# Reading a nanobody interface on a DUF1823 protein

The target is a DUF1823 domain-containing protein from Cyanobacteriota, possibly one domain of a longer chain. The site lies mostly near its N-terminus, where helices and loops mix polar and hydrophobic side chains.

Target sequence: MTDLPPLNADTIWAILNDTIDDTIANRLVCHYLGYDDKTVDPQWLEAYPDPPNFIESRPAVVKLTRSIPPENKQLLKEQLGFGGYKVDELVPRKTRRATMANWLLSYMQQNQIPL

Starting nanobody: QVQLVESGGGLVQAGGSLRLSCAASGNISNVIRMGWYRQTPGSQRELVATIYGWNGNYAGNTNYVDSVKGRFTISGDNAKNTVYLQMSSLKPEDTAVYYCNLRSFLSGSYEYYDYWGQGTQVTVSS

Computed backbone of the complex, before any changes:
Amino acid sequence: MTDLPPLNADTIWAILNDTIDDTIANRLVCHYLGYDDKTVDPQWLEAYPDPPNFIESRPAVVKLTRSIPPENKQLLKEQLGFGGYKVDELVPRKTRRATMANWLLSYMQQNQIPL
Amino acid sequence: QVQLVESGGGLVQAGGSLRLSCAASGNISNVIRMGWYRQTPGSQRELVATIYGWNGNYAGNTNYVDSVKGRFTISGDNAKNTVYLQMSSLKPEDTAVYYCNLRSFLSGSYEYYDYWGQGTQVTVSS
């Protein structure tokens, strides 16, 4: 919990560019969902009493995607200019990491955390 | 440890072009971004351009200060561990020492660390 990178544009790009590994990317999302300090919403706790693994669980990442407000679905493109991965990179691990990065951007916007 | 060596600076007339190079060596596996900054005497270093994932990964990963947009281009060559700043339509106001920057994670930490080159002088005469 004390060894998490700061929430800013550098970290989001590090997730996209695979400089941050799956474990840390997952811990970031779970941290800001509220699992570390037990402030996580009851709707999340009903489905996932323990912090989910968004890399390995398609249902978990689907729930994460649905939790992003509609106006925030494309923040990676809108705020960072990220045009998406190349076709030969489109594997579940990469797309799930992109979802996690976009969720973190949405969290930053909703909580007025600067890039 | 990372070391950065800039080259390509010099004297050029207004309207001219220069290409700066920054060769990186050492442990570069944790690079988050690279960039170019510039500084005139008595002022703080000013960001000029940045590129995320210096290995040339994705479209949209570059940023520029407004005063150089359309005139300067940052790019990387991962085979040579080198980042470039192509400067065109140079103005006397672009005269400065240009520094290469590399931001990475510190080993064993998720804190960012900035490495800097020694700088290369660019002088644009009117």
């Amino acid at each position: 919990m004390t060894d998490l990178p700061p929430l800013n544009a550098d970290t989001i790009w590090a997730i996209l560019n695979d400089t941050i590994d799956d474990t840390i990317a997952n811990r970031l999302v779970c941290h800001y969902l509220g699992y570390d300090d037990k402030t996580v919403d009851p709707q999340w706790l009903e489905a996932y009493p323990d912090p989910p693994n968004f890399i390995e669980s398609r249902p978990a990442v689907v729930k994460l995607t649905r939790s992003i407000p509609p106006e925030n679905k494309q923040l990676l493109k809108e705020q960072l200019g990220f045009g998406g991965y190349k076709v030969d990179e489109l594997v579940p691990r990469k797309t799930r990491r992109a979802t996690m990065a976009n969720w973190l951007l949405s969290y930053m916007q909703q909580n007025q955390i600067p890039l | 440890q990372v070391q950065l060596v800039e080259s390509g600076g010099g004297l050029v007339q207004a309207g001219g072009s220069l290409r700066l190079s920054c060769a990186a060596s050492g442990n570069i596996s944790n690079v988050i971004r690279m960039g170019w900054y510039r500084q005139t005497p008595g002022s703080q270093r000013e960001l000029v351009a940045t590129i995320y994932g210096w290995n040339g990964n994705y479209a949209g990963n570059t940023n520029y200060v407004d005063s150089v947009k359309g005139r300067f281009t940052i790019s990387g060559d991962n085979a040579k561990n080198t980042v470039y700043l192509q400067m065109s339509s140079l103005k006397p106001e672009d005269t400065a020492v240009y520094y290469c920057n590399l931001r990475s994670f510190l080993s064993g930490s998720y804190e960012y660390y900035d490495y800097w080159g020694q700088g290369t002088q660019v002088t644009v005469s009117s």

Numbering is sequential along each chain, with no antibody scheme. Every structure and outcome here is a model's prediction, untested by experiment. Each round makes substitutions in the working design, the best nanobody so far, and is compared with it.

## p.Tyr52Lys

What happens with p.Tyr52Lys in CDR2? The variant ranks far worse. Tyr52 hydrogen-bonds to target Asp10 and rests against Trp13; with lysine, the model finds no reliable placement. A positive charge near the aspartate apparently cannot replace the ring and its hydroxyl.

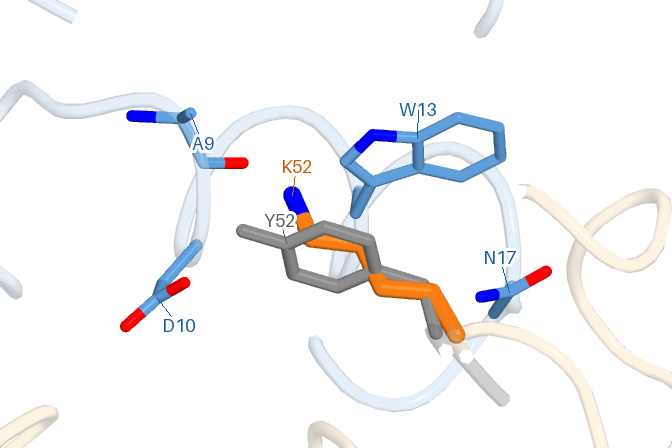
p.Tyr52Lys laid onto the earlier pose near target Asp10 and Trp13, with the old side chain gray, the new orange and target residues blue. Only one of the repeated predictions is pictured each time, with dashes for its possible hydrogen bonds; some don't hold up in repeat predictions, and the text doesn't count them.

## p.Val31His, p.Ile32Glu and p.Arg33Asn

How does CDR1 take p.Val31His, p.Ile32Glu and p.Arg33Asn? The set is computed to be highly unfavorable, and the docking becomes uncertain. Val31 only grazes target Thr19, but Ile32 touches Asp10 and Arg33 forms a salt bridge with it. Removing a positive partner while adding an acid could explain this, though no substitution is isolated.

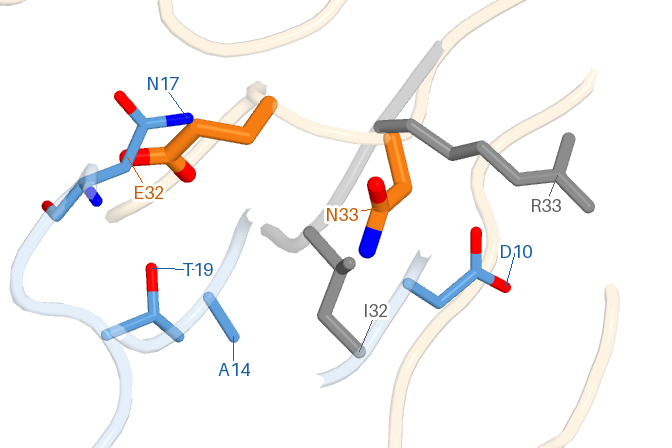
p.Ile32Glu and p.Arg33Asn laid onto the earlier pose near target Asp10 and Ala14.

## p.Gly53Gln

What does p.Gly53Gln do in CDR2? The ranking is essentially unchanged, so Gly53 stays. Glycine brushes target Asn17, and glutamine brushes Trp13 too. The pose shifts, however, and binder Tyr58 loses its packing against target Asn17, Phe82 and Tyr85.

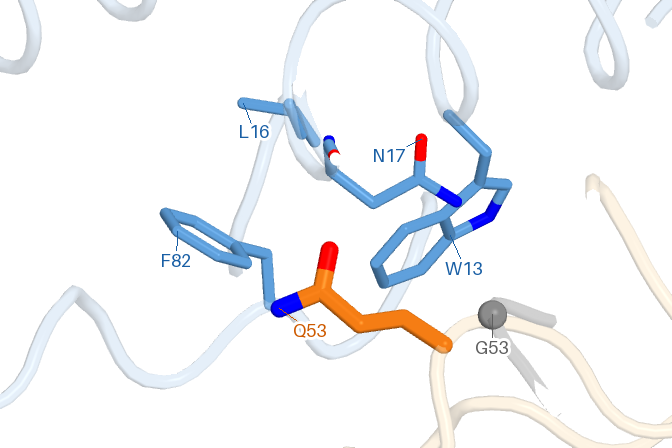
p.Gly53Gln with target Trp13, Asn17 and Phe82.

## p.Arg103Val and p.Tyr112Phe

Where do p.Arg103Val and p.Tyr112Phe take CDR3? The pair ranks better and becomes the working design. Arg103's salt bridge to target Asp10 gives way to a faint valine contact. Phe112 lacks the tyrosine's hydrogen bonds to Thr11 but lies against Pro6, Asp10 and Thr11.

Elsewhere, binder Asn30 gains target Thr19, binder Ile32 gains Ala14 and Thr19, and binder Phe105 leaves Ala14. The new packing may outweigh the lost polar bonds, but neither substitution can claim the credit alone.

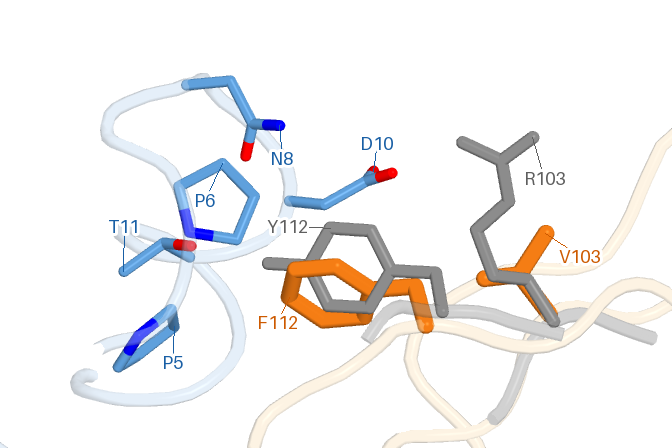
p.Tyr112Phe and p.Arg103Val with target Pro6, Asp10 and Thr11.

## p.Gly53Glu, p.Phe105Tyr and p.Phe112Arg

What follows from p.Gly53Glu in CDR2 with p.Phe105Tyr and p.Phe112Arg in CDR3? The result is far inferior by the score, with no dependable pose. In the working design, Gly53 skims target Asn17, Phe105 meets Pro5, Thr19 and Ile20, and Phe112 covers Pro6, Asp10 and Thr11. Either new charge might disturb this fit.

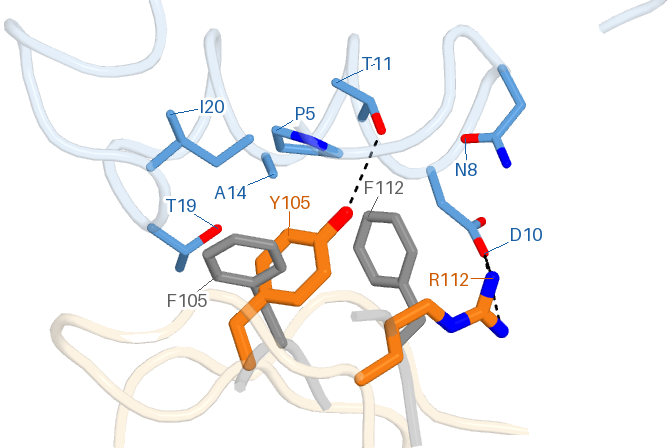
p.Phe105Tyr and p.Phe112Arg with target Asp10, Thr11, Thr19 and Ile20.

## p.Tyr52Ser and p.Tyr58Asn

How does CDR2 respond to p.Tyr52Ser and p.Tyr58Asn? Together they are predicted to diminish binding sharply, and the model cannot settle the complex. Gone are the ring bridging target Asp10 and Trp13, and Tyr58, which by now hydrogen-bonds to the target's Leu16 backbone and touches Leu16, Asn17, Phe82 and Tyr85. Small polar side chains presumably cannot cover the same ground.

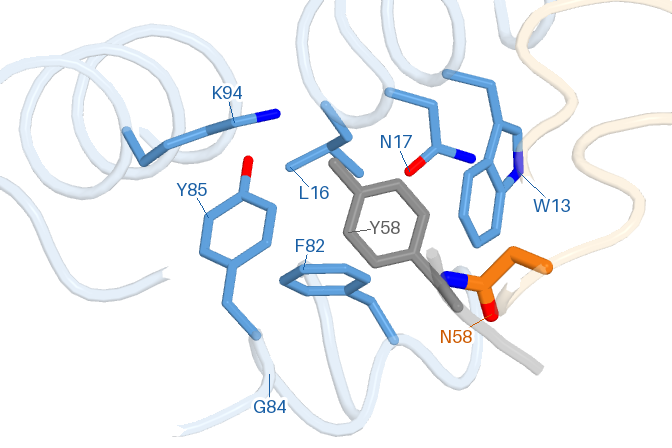
p.Tyr58Asn with target Leu16, Asn17, Phe82 and Tyr85.

## p.Tyr52Leu

And p.Tyr52Leu alone in CDR2? It ranks much worse, leaving the placement in doubt. Leucine is hydrophobic, but offers neither a hydrogen bond to target Asp10 nor a flat face to Trp13. Hydrophobicity by itself seems insufficient here.

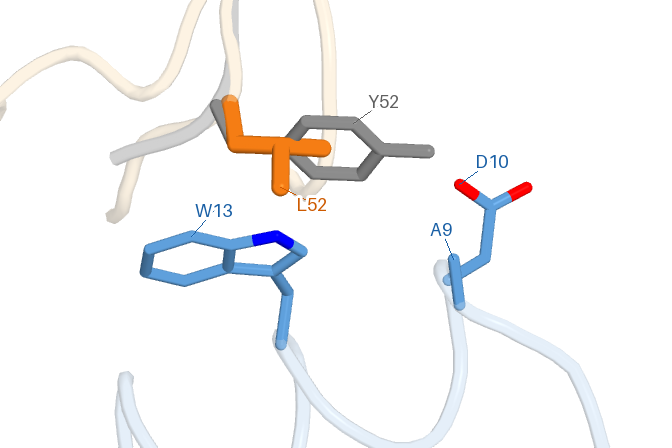
p.Tyr52Leu laid onto the earlier pose near target Asp10 and Trp13.

## p.Gly56Thr, p.Tyr58Asn and p.Phe105Tyr

What comes of p.Gly56Thr and p.Tyr58Asn in CDR2 with p.Phe105Tyr in CDR3? The combination is computed to be favorable, and all three enter the working design. Position 56 has no lasting target contact before or after, Asn58 gives up the tyrosine's contacts, and Tyr105 keeps target Ile20 while letting go of Pro5 and Thr19.

These contacts do not explain the gain. Still, Tyr58 appears dispensable, which points to Ser52 as the trouble in the earlier pair.

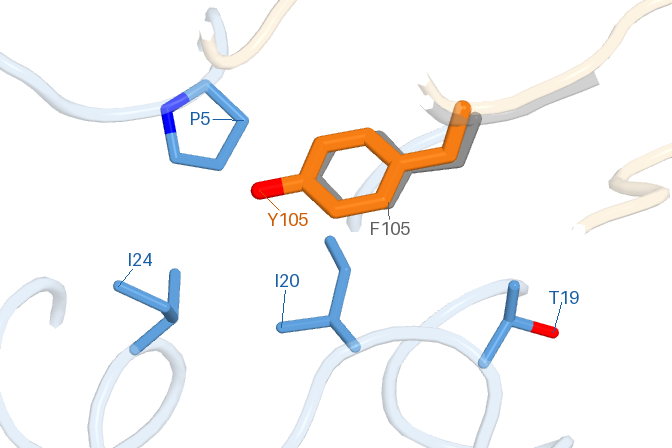
p.Phe105Tyr with target Pro5, Thr19 and Ile20.

## p.Tyr105Leu, p.Tyr110Phe and p.Phe112Ala

How does CDR3 fare with p.Tyr105Leu, p.Tyr110Phe and p.Phe112Ala? The variant ranks far worse. Leu105 retains target Ile20, and Phe110 retains Asp3, Leu4, Pro5 and Ile24. Ala112, however, loses the ring's hold on Pro6, Asp10 and Thr11, while binder Ile32 slips off Ala14 and Thr19. Shrinking residue 112 is the likeliest cause, though it is not isolated.

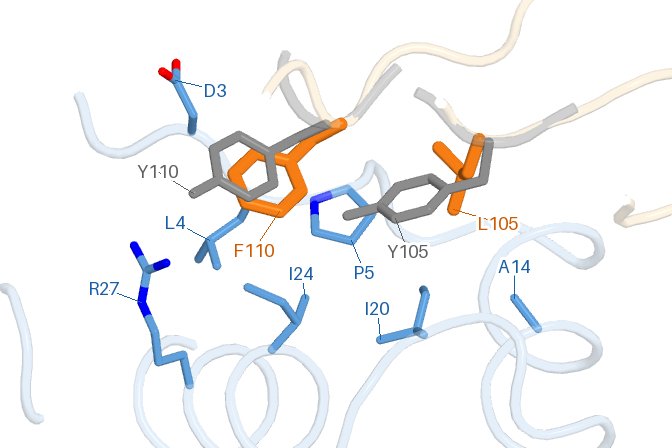
p.Tyr110Phe and p.Tyr105Leu with target Pro5, Ile20 and Ile24.

## p.Tyr110Asp

What is the effect of p.Tyr110Asp in CDR3? Predicted binding diminishes greatly. The tyrosine spans target Asp3, Leu4, Pro5 and Ile24, whereas aspartate reaches only Asp3, bringing like charges together. Repulsion and lost hydrophobic packing probably both contribute.

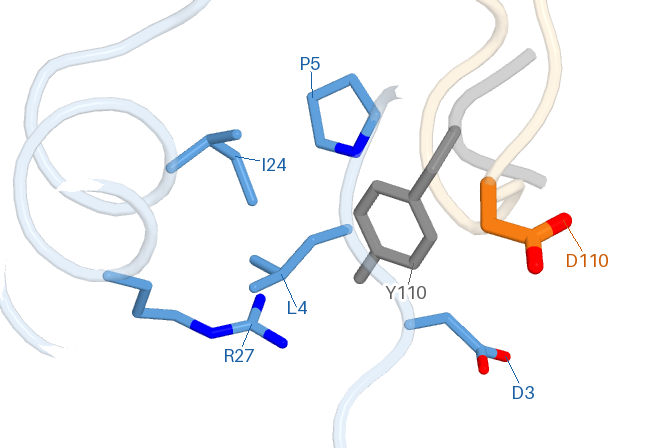
p.Tyr110Asp with target Asp3, Leu4, Pro5 and Ile24.

## p.Tyr52Phe and p.Tyr105Val

What about p.Tyr52Phe in CDR2 with p.Tyr105Val in CDR3? By the score the pair is greatly inferior, and no trustworthy pose emerges. Phenylalanine keeps a ring but lacks the hydroxyl that bonds to target Asp10. That suggests the hydroxyl matters, although valine also removes the ring lying on Ile20.

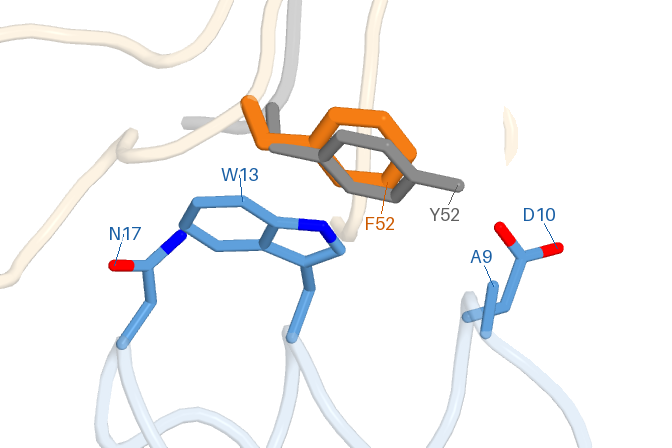
p.Tyr52Phe laid onto the earlier pose near target Asp10 and Trp13.

## p.Tyr105Leu and p.Tyr110Trp

How do p.Tyr105Leu and p.Tyr110Trp play out in CDR3? They rank worse. Trp110 adds a hydrogen bond to the target's Asp3 backbone and keeps Pro5 and Ile24, but loses Leu4. Leu105 only skims Thr19 and Ile20, where tyrosine sits firmly on Ile20, and binder Ile32 loses Ala14. The added bond seems not to repay the looser packing.

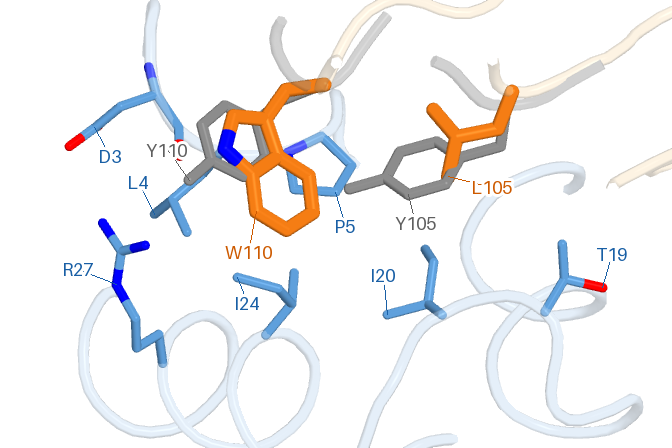
p.Tyr110Trp and p.Tyr105Leu with target Asp3, Leu4, Pro5 and Ile20.

## p.Phe112Arg

What does p.Phe112Arg do by itself in CDR3? It is computed to be strongly unfavorable, and the docking is unresolved. Arginine could in principle pair with target Asp10, yet the surface it shares with Pro6 and Thr11 seems to prefer a compact ring. This substitution may also account for the earlier result with Glu53 and Tyr105.

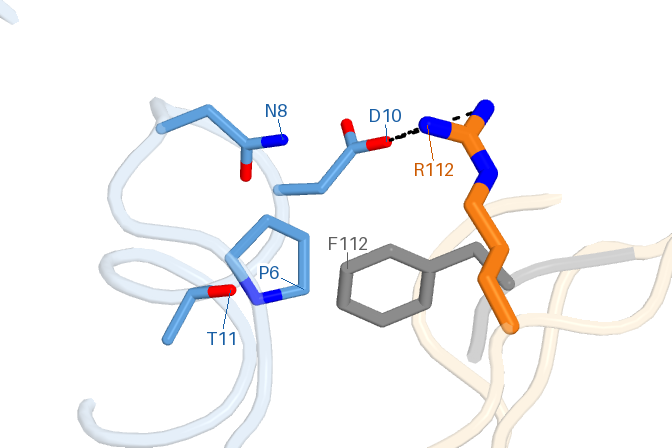
p.Phe112Arg with target Pro6, Asp10 and Thr11.

## p.Tyr52Val, p.Ala59Asn and p.Phe112Trp

Where do p.Tyr52Val and p.Ala59Asn in CDR2 lead, with p.Phe112Trp in CDR3? The design ranks much worse and cannot be placed reliably. Ala59 has no persistent target contact to lose. Valine removes the tyrosine serving target Asp10 and Trp13, and tryptophan may crowd Pro6 and Thr11; their effects cannot be separated.

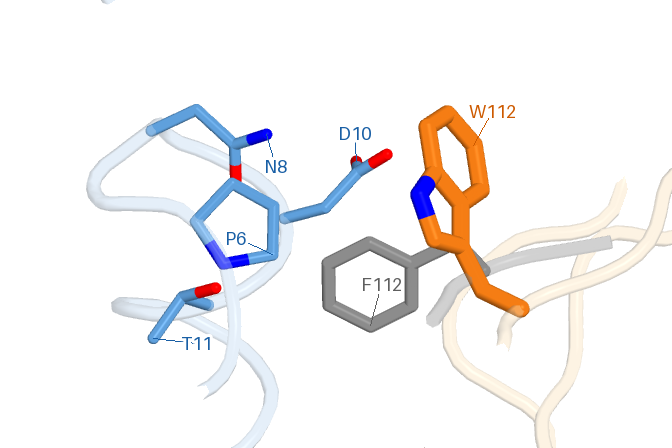
p.Phe112Trp laid onto the earlier pose near target Pro6, Asp10 and Thr11.

## p.Asn30Gln, p.Gly53Ser and p.Phe112Asn

What results from p.Asn30Gln, p.Gly53Ser and p.Phe112Asn, one in each CDR? The variant is inferior by the score. Gln30 loosens the contact with target Thr19, Ser53 brushes Asn17 as glycine does, and Asn112 trades ring packing for a hydrogen bond to Asp10. As the pose shifts, binder Val31 gains a backbone hydrogen bond to Thr19, but binder Ile32 loses Ala14 and Thr19. Again, polar bonds seem a poor exchange for packing.

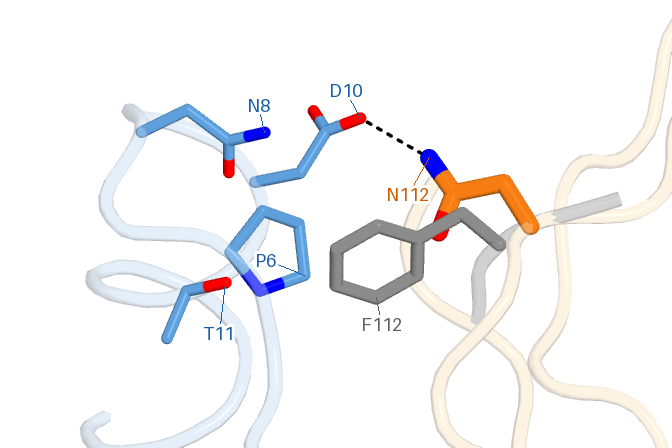
p.Phe112Asn with target Pro6, Asp10 and Thr11.

## p.Ile32Val

What does p.Ile32Val change in CDR1? It is predicted to boost binding and joins the working design. Valine, one carbon smaller, keeps target Asp10 and Ala14 and releases Thr19. It may fit more comfortably against the helix, though the contacts alone do not explain the gain.

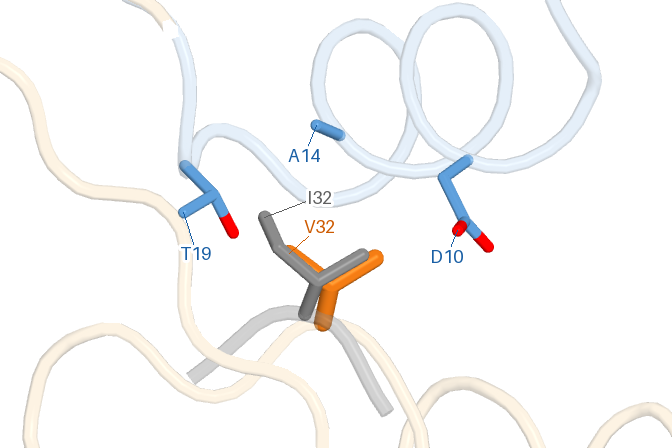
p.Ile32Val with target Asp10, Ala14 and Thr19.

## p.Val31Leu, p.Tyr52Trp and p.Phe112Trp

How do p.Val31Leu, p.Tyr52Trp and p.Phe112Trp fare across the three CDRs? They rank far worse, with no convincing placement. Val31 hardly meets target Thr19, so suspicion falls on the enlarged rings. Trp52 lacks the hydroxyl for Asp10, and Trp112 may be too bulky beside Pro6 and Thr11.

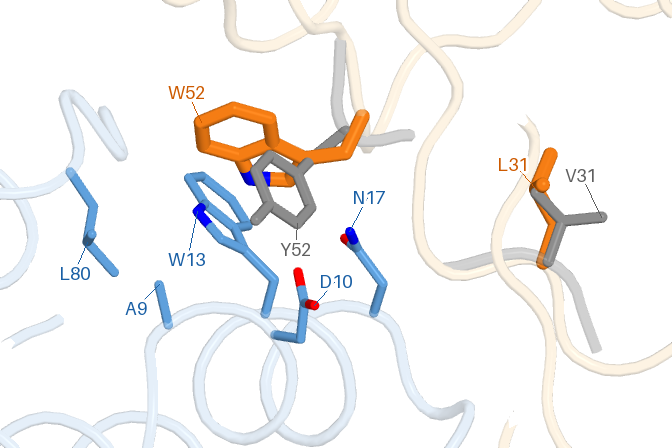
p.Tyr52Trp and p.Val31Leu laid onto the earlier pose near target Asp10, Trp13 and Asn17.

## The resulting design

The best design carries p.Ile32Val, p.Gly56Thr, p.Tyr58Asn, p.Arg103Val, p.Phe105Tyr and p.Tyr112Phe. It ranks far better than the start, and its interface is predicted with confidence.

Final nanobody: QVQLVESGGGLVQAGGSLRLSCAASGNISNVVRMGWYRQTPGSQRELVATIYGWNTNNAGNTNYVDSVKGRFTISGDNAKNTVYLQMSSLKPEDTAVYYCNLVSYLSGSYEFYDYWGQGTQVTVSS

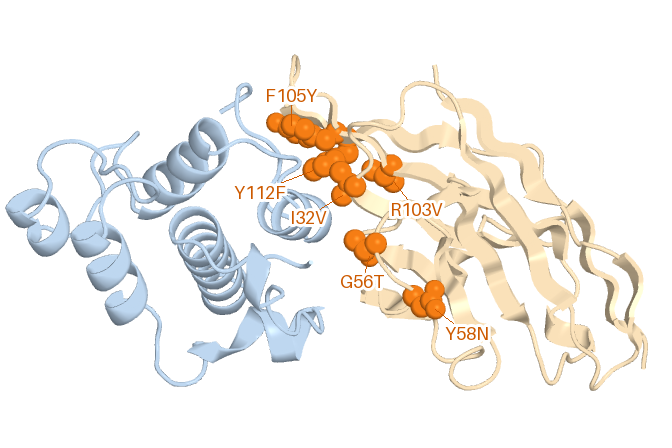
The whole final complex, with the target pale blue, the binder pale orange and side chains that differ from the start as orange spheres.

## What this target wants

The predictions favor a binder gathered around target Asp10. Binder Arg33 supplies a salt bridge, and the small hydrophobic Val32 rests on Asp10 and Ala14. Binder Tyr52 hydrogen-bonds to Asp10 and, with framework Asn61, lies against target Trp13. Every variant replacing that tyrosine ranks far worse.

In CDR3, the models favor rings: Tyr105 on target Thr19 and Ile20, Tyr110 across Asp3, Leu4, Pro5 and Ile24, and Phe112 on Pro6, Asp10 and Thr11. The starting contacts of binder Tyr58 and Arg103 appear expendable.

The predictions argue against an acid at binder position 110 and arginine at 112. Less certainly, since they come only in combinations, they also disfavor small side chains or tryptophan at 112, aliphatic ones at 105, and an acid at 32 with loss of Arg33.